The target is an acyl carrier protein from Alphaproteobacteria.

Target sequence: MASVKEIVLGAIKDINEDLDMEQFANPTDETPLYGDESELDSLSLVMLVGETEARINDEFDKAIVIASEKAMSMRNSPFRSIGALVEFIEGELAEA

Starting binder sequence: MRRRRRSRRSRRREIRSIVELAIEIVFEIIEVRDDLSIDEVIEIVEDIMDEFIEYARRLGDDYLLRILRTIPRFLIFFVLEHYRERQ

Co-folded model of the target and the binder:
Amino acid sequence: MASVKEIVLGAIKDINEDLDMEQFANPTDETPLYGDESELDSLSLVMLVGETEARINDEFDKAIVIASEKAMSMRNSPFRSIGALVEFIEGELAEA
Amino acid sequence: MRRRRRSRRSRRREIRSIVELAIEIVFEIIEVRDDLSIDEVIEIVEDIMDEFIEYARRLGDDYLLRILRTIPRFLIFFVLEHYRERQ
């Protein structure tokens, strides 16, 4: 069973085959994902989140929603960094 | 035997183009209309995305379908931010 972080990193790696962004070559929890410190555009974020959601739900046999009203309204966006996204997904899986 | 890796990458680019078209159609409608309620904006997004989702269903393309099911939620939030800024 893959971890949440492994799944997120896998989705990023696959999307980056098309984007070739340097920030994702050697990613860490602190790697910017979306926002002022990242050049990832909104369409790419949508594609990444959709792929990640599908993989997470398949791996854990769940039906969580990553792009949710909760996620969009958080003061500290879960889309800001890889670590933030992983923490958000882990939280959603624990509540499901 | 099959070029699985290149097919997957080419397919991702095709899917990205479809998604981009859907988003552009929604924003074009919304930018020219200043008389829409929030409920009407949501309905427009859902109607447009439902057509793309039905297209993916008819193709039997599970990957495209998964991506397209995510987009309306993101798109609704981006569109509502646009409308709040105008109000």

All structures and outcomes described here are computed predictions, and none has been measured experimentally.

When R66I and I76K are modeled together, the stability of the complex is predicted to stay about the same. In the binder's third helix, isoleucine 66 still touches target A54 but cannot keep the arginine's salt bridge to target D58. K76 forms a bridge to target E69, where the old isoleucine had no lasting contact, so the two effects may cancel. The starting design remains the reference, the best design so far, from which each mutant is made.

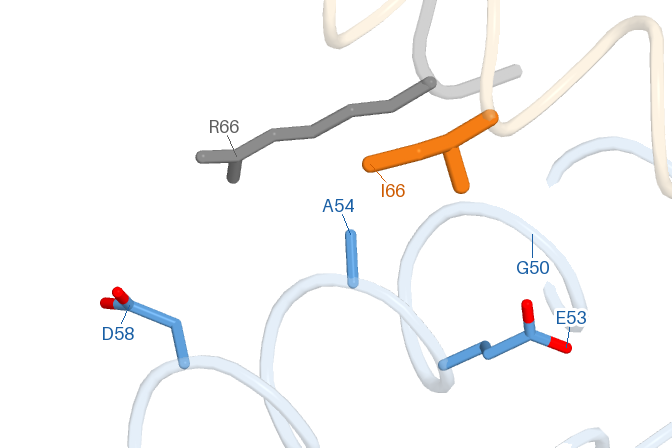
R66I beside target G50, E53, A54 and D58, with the old side chain in gray, the new one in orange and target residues in blue. Here and below, any dashes link polar atoms that lie close in one sampled model; the description keeps to bonds found in a majority of the models.

For R66I with F77L, the predicted verdict on binding is unfavorable. The mutant cannot be placed reliably on the target, so its contacts are unknown. In the reference, binder R66 pairs with target D58 and binder F77 rests against target M72. Giving up the charge pair while shrinking the ring may remove too much, and neither change is kept.

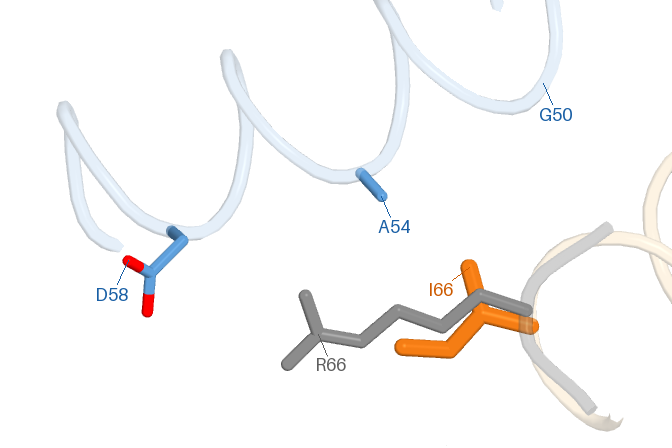
R66I with target G50, A54 and D58.

In this binder, V19A with I76K is predicted to help binding. The valine, in the first helix, touched target L43 and M47, whereas alanine reaches only L43. K76 again pairs with target E69, although binder R9 and R12 each lose a polar contact. A smaller residue at 19 may let the helix settle more comfortably, but neither change is tested alone. This mutant becomes the reference.

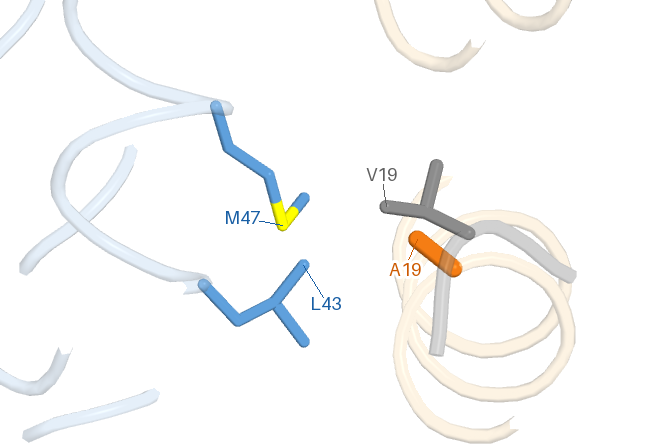
V19A with target L43 and M47.

Relative to the new reference, R66I with R73F is predicted to bind worse. Binder I66 adds target G50 to the existing contact with A54. At 73, the arginine formed a salt bridge with target E53 and touched A67, while phenylalanine spreads over the target loop from A67 to E69 and reaches M72. The broader contact apparently fails to repay the lost charge pair, and the mutant is dropped.

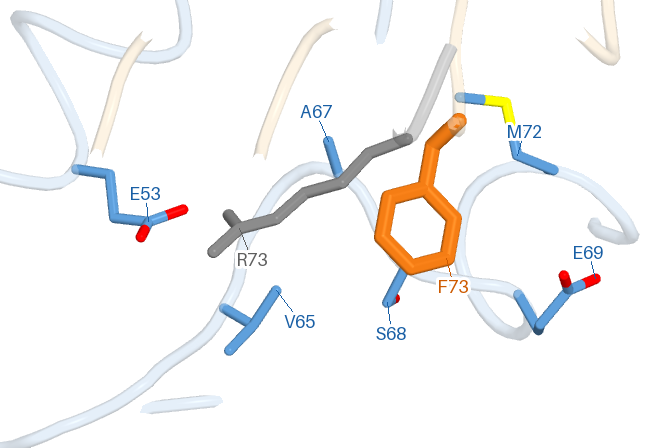
R73F with target E53, V65, A67, S68, E69 and M72.

In the mutant carrying R73F and V79I, the modeled interaction with the target is weakened. Binder position 79 makes no persistent contact as either valine or isoleucine. F73 lies against target A67, S68 and M72, again without the bridge to E53. That loss is the likelier cause, although an indirect effect of V79I cannot be excluded. The reference stands.

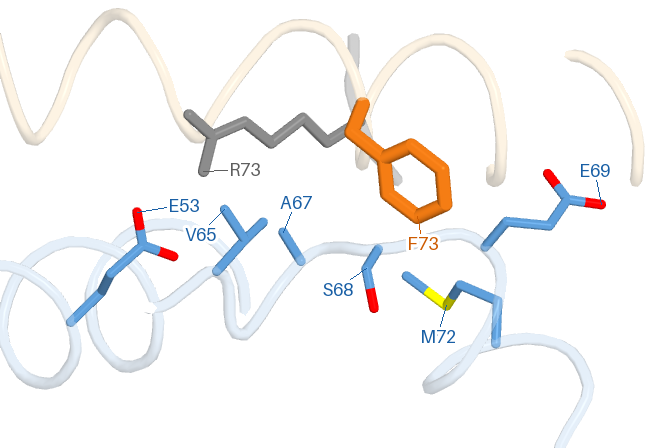
R73F near target E53, V65, A67, S68, E69 and M72.

With R13Q and R73F, predicted engagement with the target fades sharply. Binder R13, in the first helix, had no stable partner, and glutamine only grazes target D18. F73 touches target A67 and S68 and forfeits the E53 bridge. The contacts do not explain the size of the drop, though removing two positive charges may reduce attraction to this acidic target. Both changes are discarded.

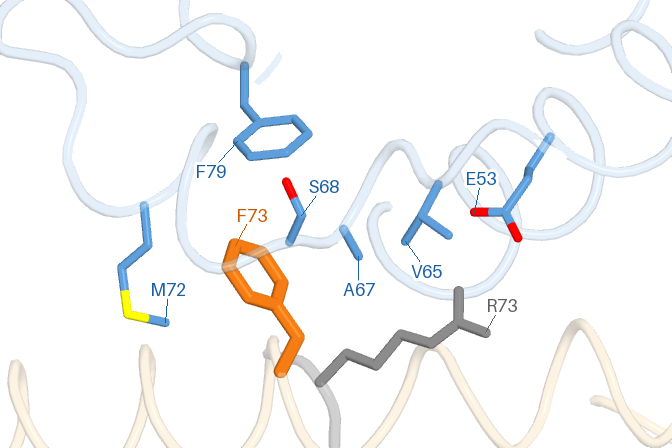
R73F with target E53, V65, A67, S68, M72 and F79.

When F74H and F77I are modeled, the complex is predicted to be strongly destabilized, and no dependable binding arrangement emerges. In the reference, binder F74 fills a hydrophobic pocket lined by target L45, V46, V49, A67, M72 and F79, while binder F77 meets target Y34 and M72. Polar histidine probably suits that pocket poorly, and isoleucine lacks the flat face of the ring it replaces. The reference is retained.

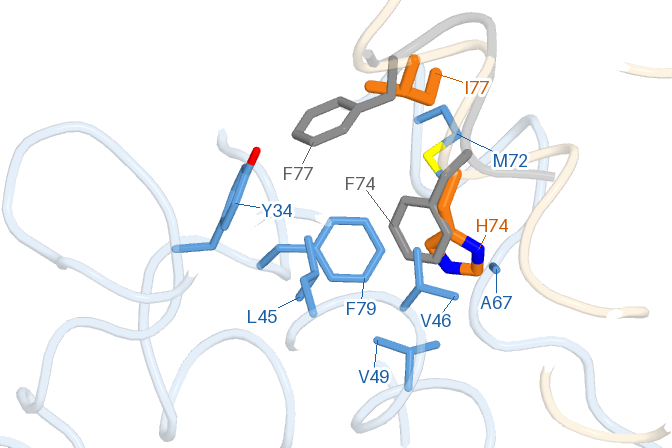
F74H and F77I laid onto the earlier design's pose, with target Y34, L45, V46, V49, A67, M72 and F79.

The computed verdict on I15A with A19L is unfavorable for binding. Binder position 15 only brushes target M47 before and after. Leucine at 19 touches target L43, as alanine did, but the neighboring binder residue I23 loses its own contact with L43. The extra bulk may hold the first helix away from the target, which would fit the earlier result with V19A. Neither change is adopted.

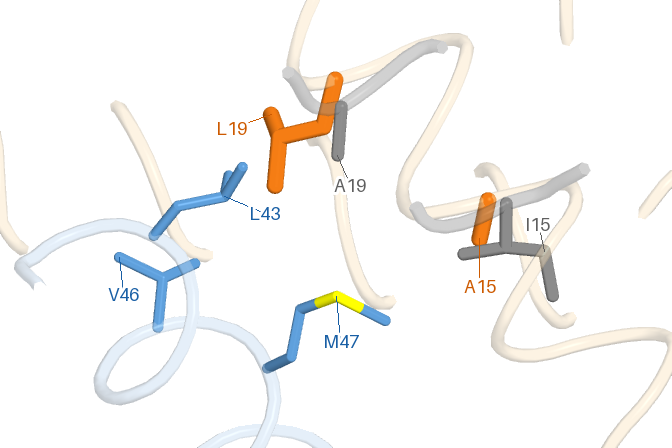
A19L and I15A with target L43, V46 and M47.

A19K with F78Y is predicted to hinder binding severely, leaving the binder's position uncertain. Binder A19 sat against target L43, and binder F78 against target S42 and V46. Lysine brings length and charge to a hydrophobic contact, while tyrosine adds a hydroxyl that may find no room or partner. Either could be responsible, and the reference is unchanged.

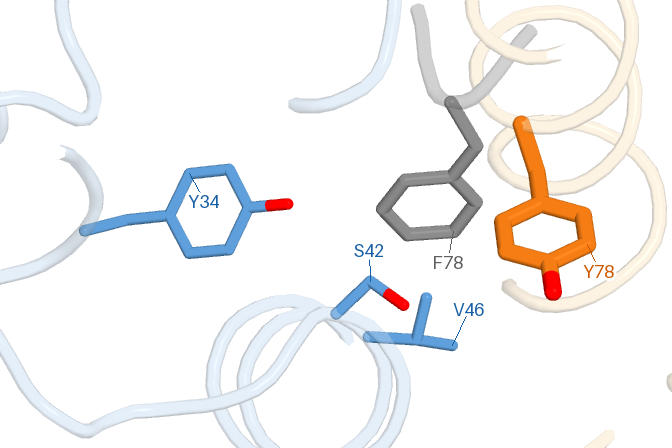
F78Y with target Y34, S42 and V46.

Compared with the reference, R66M with F77Y is expected to bind less well. Binder M66 extends the contact with target A54 to G50 and E51, and binder R13 gains a salt bridge to target D18. Y77 keeps target M72 but loses Y34, perhaps because the hydroxyl shifts the ring. That is the only evident loss of contact, and the mutant is set aside.

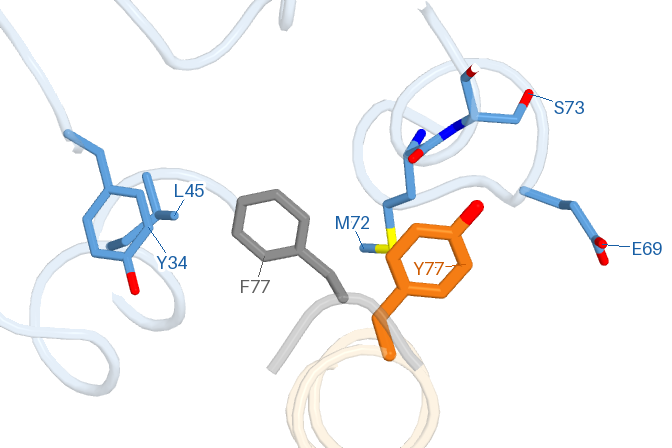
F77Y with target Y34, L45, E69, M72 and S73.

In the R12V and R73L mutant, the interaction is predicted to weaken. Binder R12 bridged target E17 and D18, whereas valine only skims target M47. Binder L73 retains target A67 but cannot pair with E53. Both helices thus exchange salt bridges for modest nonpolar contact, probably a poor trade opposite acidic residues. Both arginines stay.

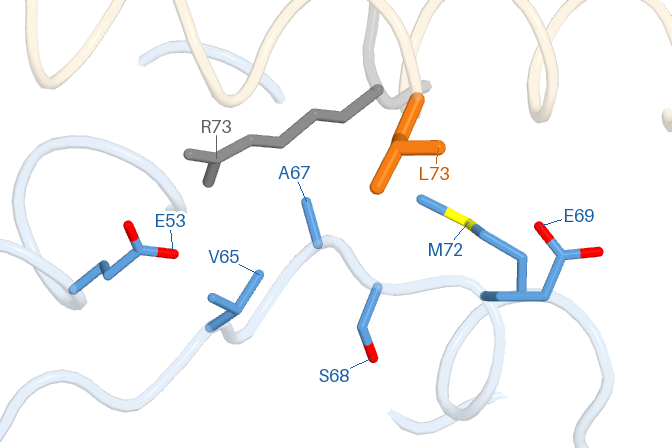
R73L with target E53, V65, A67, S68, E69 and M72.

With F27N and F74I, modeled engagement with the target declines. Binder F27, in the first helix, leaned on target S42, which asparagine no longer holds. Binder I74 still reaches target V46, V49 and A67 but misses L45, M72 and F79. Isoleucine has suitable chemistry for the pocket yet seems too short to fill it. The reference keeps both phenylalanines.

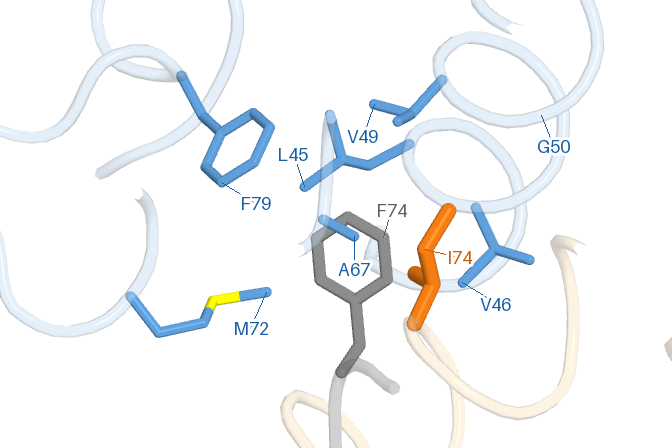
F74I with target L45, V46, V49, G50, A67, M72 and F79.

Modeling R16S with R66V gives a complex predicted to be less stable. Binder R16 uses its whole side chain, forming a salt bridge with target D41 and a hydrogen bond with S44 while lying along L43 and M47. Serine preserves only the L43 contact. Binder V66 merely exchanges target A54 for G50, so the loss at 16 is the more plausible cause. The mutant is not kept.

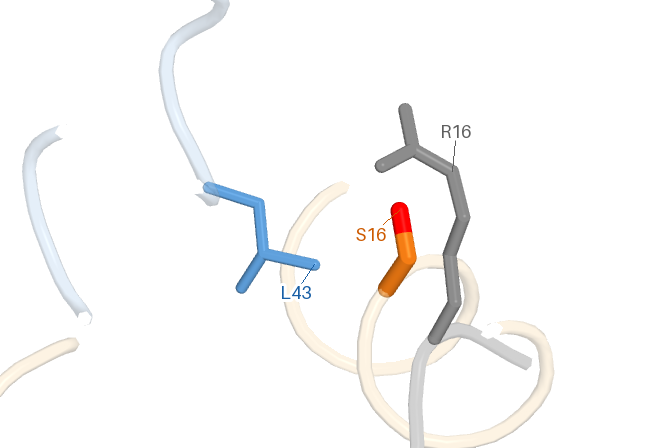
R16S with target L43, the old binder laid onto the new pose.

For R16G with F78I, the predicted verdict is strongly unfavorable, and the model finds no trustworthy placement. Glycine removes the side chain with which binder R16 held target D41, L43, S44 and M47, and it also tends to destabilize helices. Isoleucine replaces the binder ring that met target S42 and V46. Their contributions cannot be separated, and both are rejected.

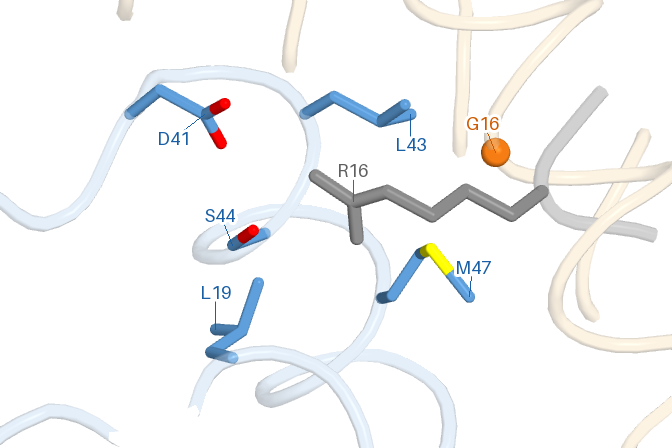
R16G laid onto the earlier design's pose, with target L19, D41, L43, S44 and M47.

For this binder, F77I with E81W is expected to impair binding greatly, again without a well-defined complex. In the reference, both binder residues touch target Y34, with E81 forming a hydrogen bond to it and F77 also reaching M72. Tryptophan cannot accept that bond as a carboxylate does, and isoleucine offers no ring, so the hold on Y34 may be lost. The reference stands.

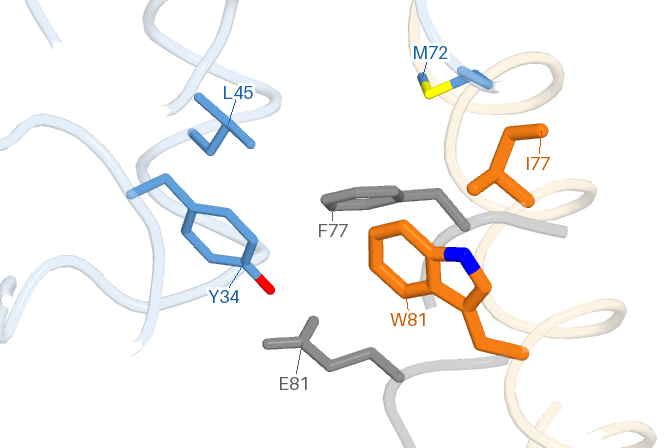
F77I and E81W with target Y34, L45 and M72.

Relative to the reference, R66I with I71L is predicted to bind far better. Binder I71 hardly reached target V46, whereas leucine, which branches farther from the backbone and favors helices, rests against it. Binder I66 covers target G50 as well as A54, and binder R12 regains a hydrogen bond to the backbone of target D14. Earlier mutants containing R66I brought no gain, which points toward I71L or the combination without isolating either. Both changes enter the reference.

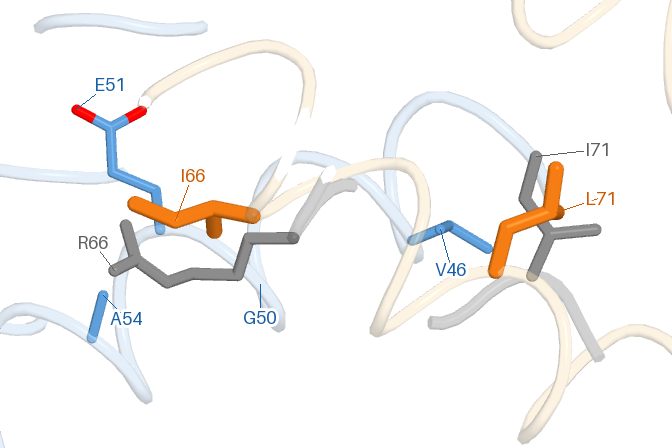
R66I and I71L with target V46, G50, E51 and A54.

In the mutant with R16H and I66P, the predicted interaction is greatly weakened. Binder H16 keeps target L43 and M47 but loses the polar links to D41 and S44. Binder P66 retains only target A54, and proline probably distorts the third helix. Binder R12, A19 and T70 also lose contacts, suggesting a wider disturbance. Neither change is carried forward.

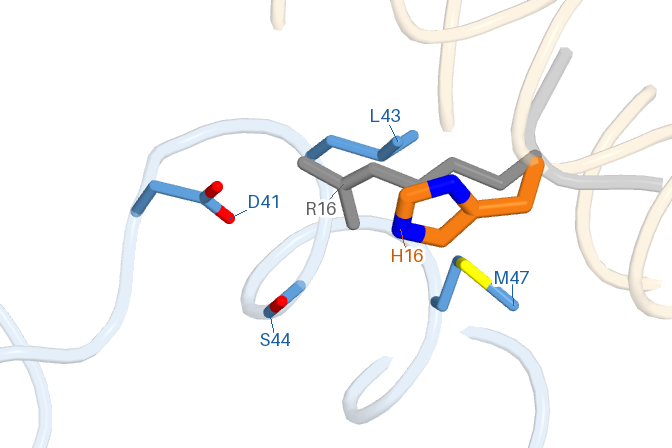
R16H with target D41, L43, S44 and M47.

With E20A and F74E, computed engagement with the target falls steeply, and the binder has no reliable position. Alanine shortens a binder side chain that touched target L43. Glutamate at 74 would bury a negative charge in the hydrophobic pocket of an already acidic target, which is probably the greater cost. The reference is retained.

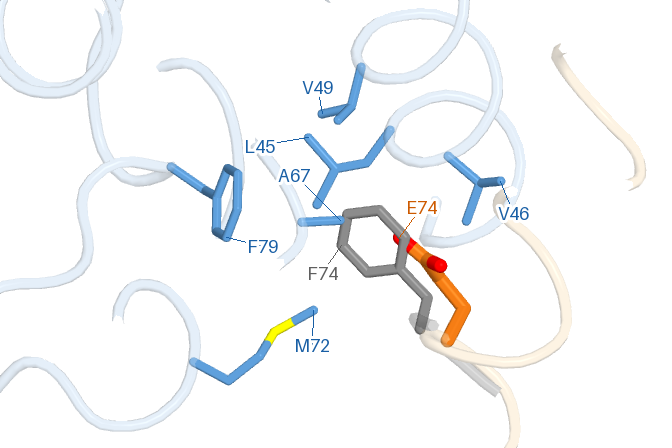
F74E laid onto the earlier design's pose, with target L45, V46, V49, A67, M72 and F79.

When I15A and F78M are modeled, the complex is predicted to be stabilized. Binder position 15 has no lasting contact in either form, and M78 touches target S42 more lightly than phenylalanine did. Elsewhere, binder R13 gains a salt bridge with target D18, and binder Y63 meets target M47. The changed residues' own contacts do not explain the gain, although smaller or more flexible side chains may let their neighbors settle. Both changes are kept.

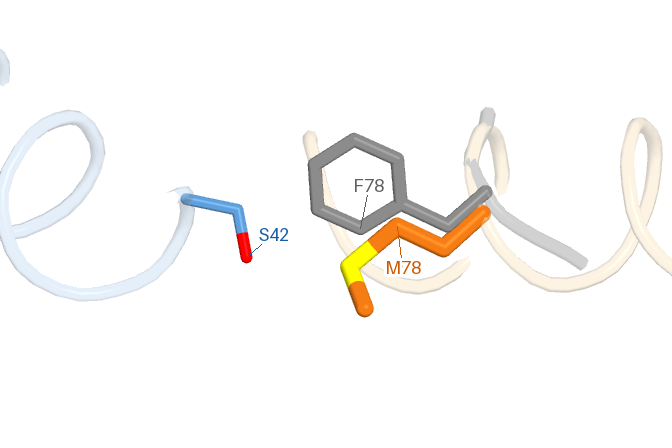
F78M with target S42.

This last mutant is the best design overall. It carries I15A, V19A, R66I, I71L, I76K and F78M, has a confidently modeled interface, and is predicted to bind far better than the starting design.

Final binder sequence: MRRRRRSRRSRRREARSIAELAIEIVFEIIEVRDDLSIDEVIEIVEDIMDEFIEYARRLGDDYLLIILRTLPRFLKFMVLEHYRERQ

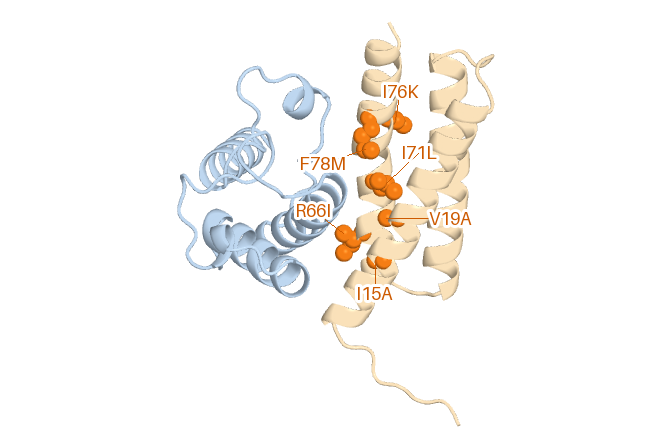
The final complex, with the target in pale blue, the binder in pale orange and side chains that differ from the start as orange spheres.

Against this target, the predictions favor a hydrophobic center flanked by positive charges. The binder's third helix should supply phenylalanine at 74 for the pocket formed by target L45, V46, V49, A67, M72 and F79, and another at 77 beside target M72. The best design adds leucine at 71 against target V46 and isoleucine at 66 over target G50 and A54, while binder Y63 hydrogen-bonds to target E51. Methionine is accommodated at 78.

Around this center, the predictions favor arginine at binder 16 for target D41 and S44, at 73 for target E53, and at 8, 9, 12 and 13 for the acidic patch at target E17 and D18. Binder position 19, facing target L43, appears best kept small.

Because the changes come in pairs, these preferences remain inferences. The predictions argue against polar, charged or smaller residues at 74, bulk at 19, and glycine or proline within the contacting helices. They also disfavor replacing F77 or the arginines at 12, 16 and 73, even when the replacement touches more of the target.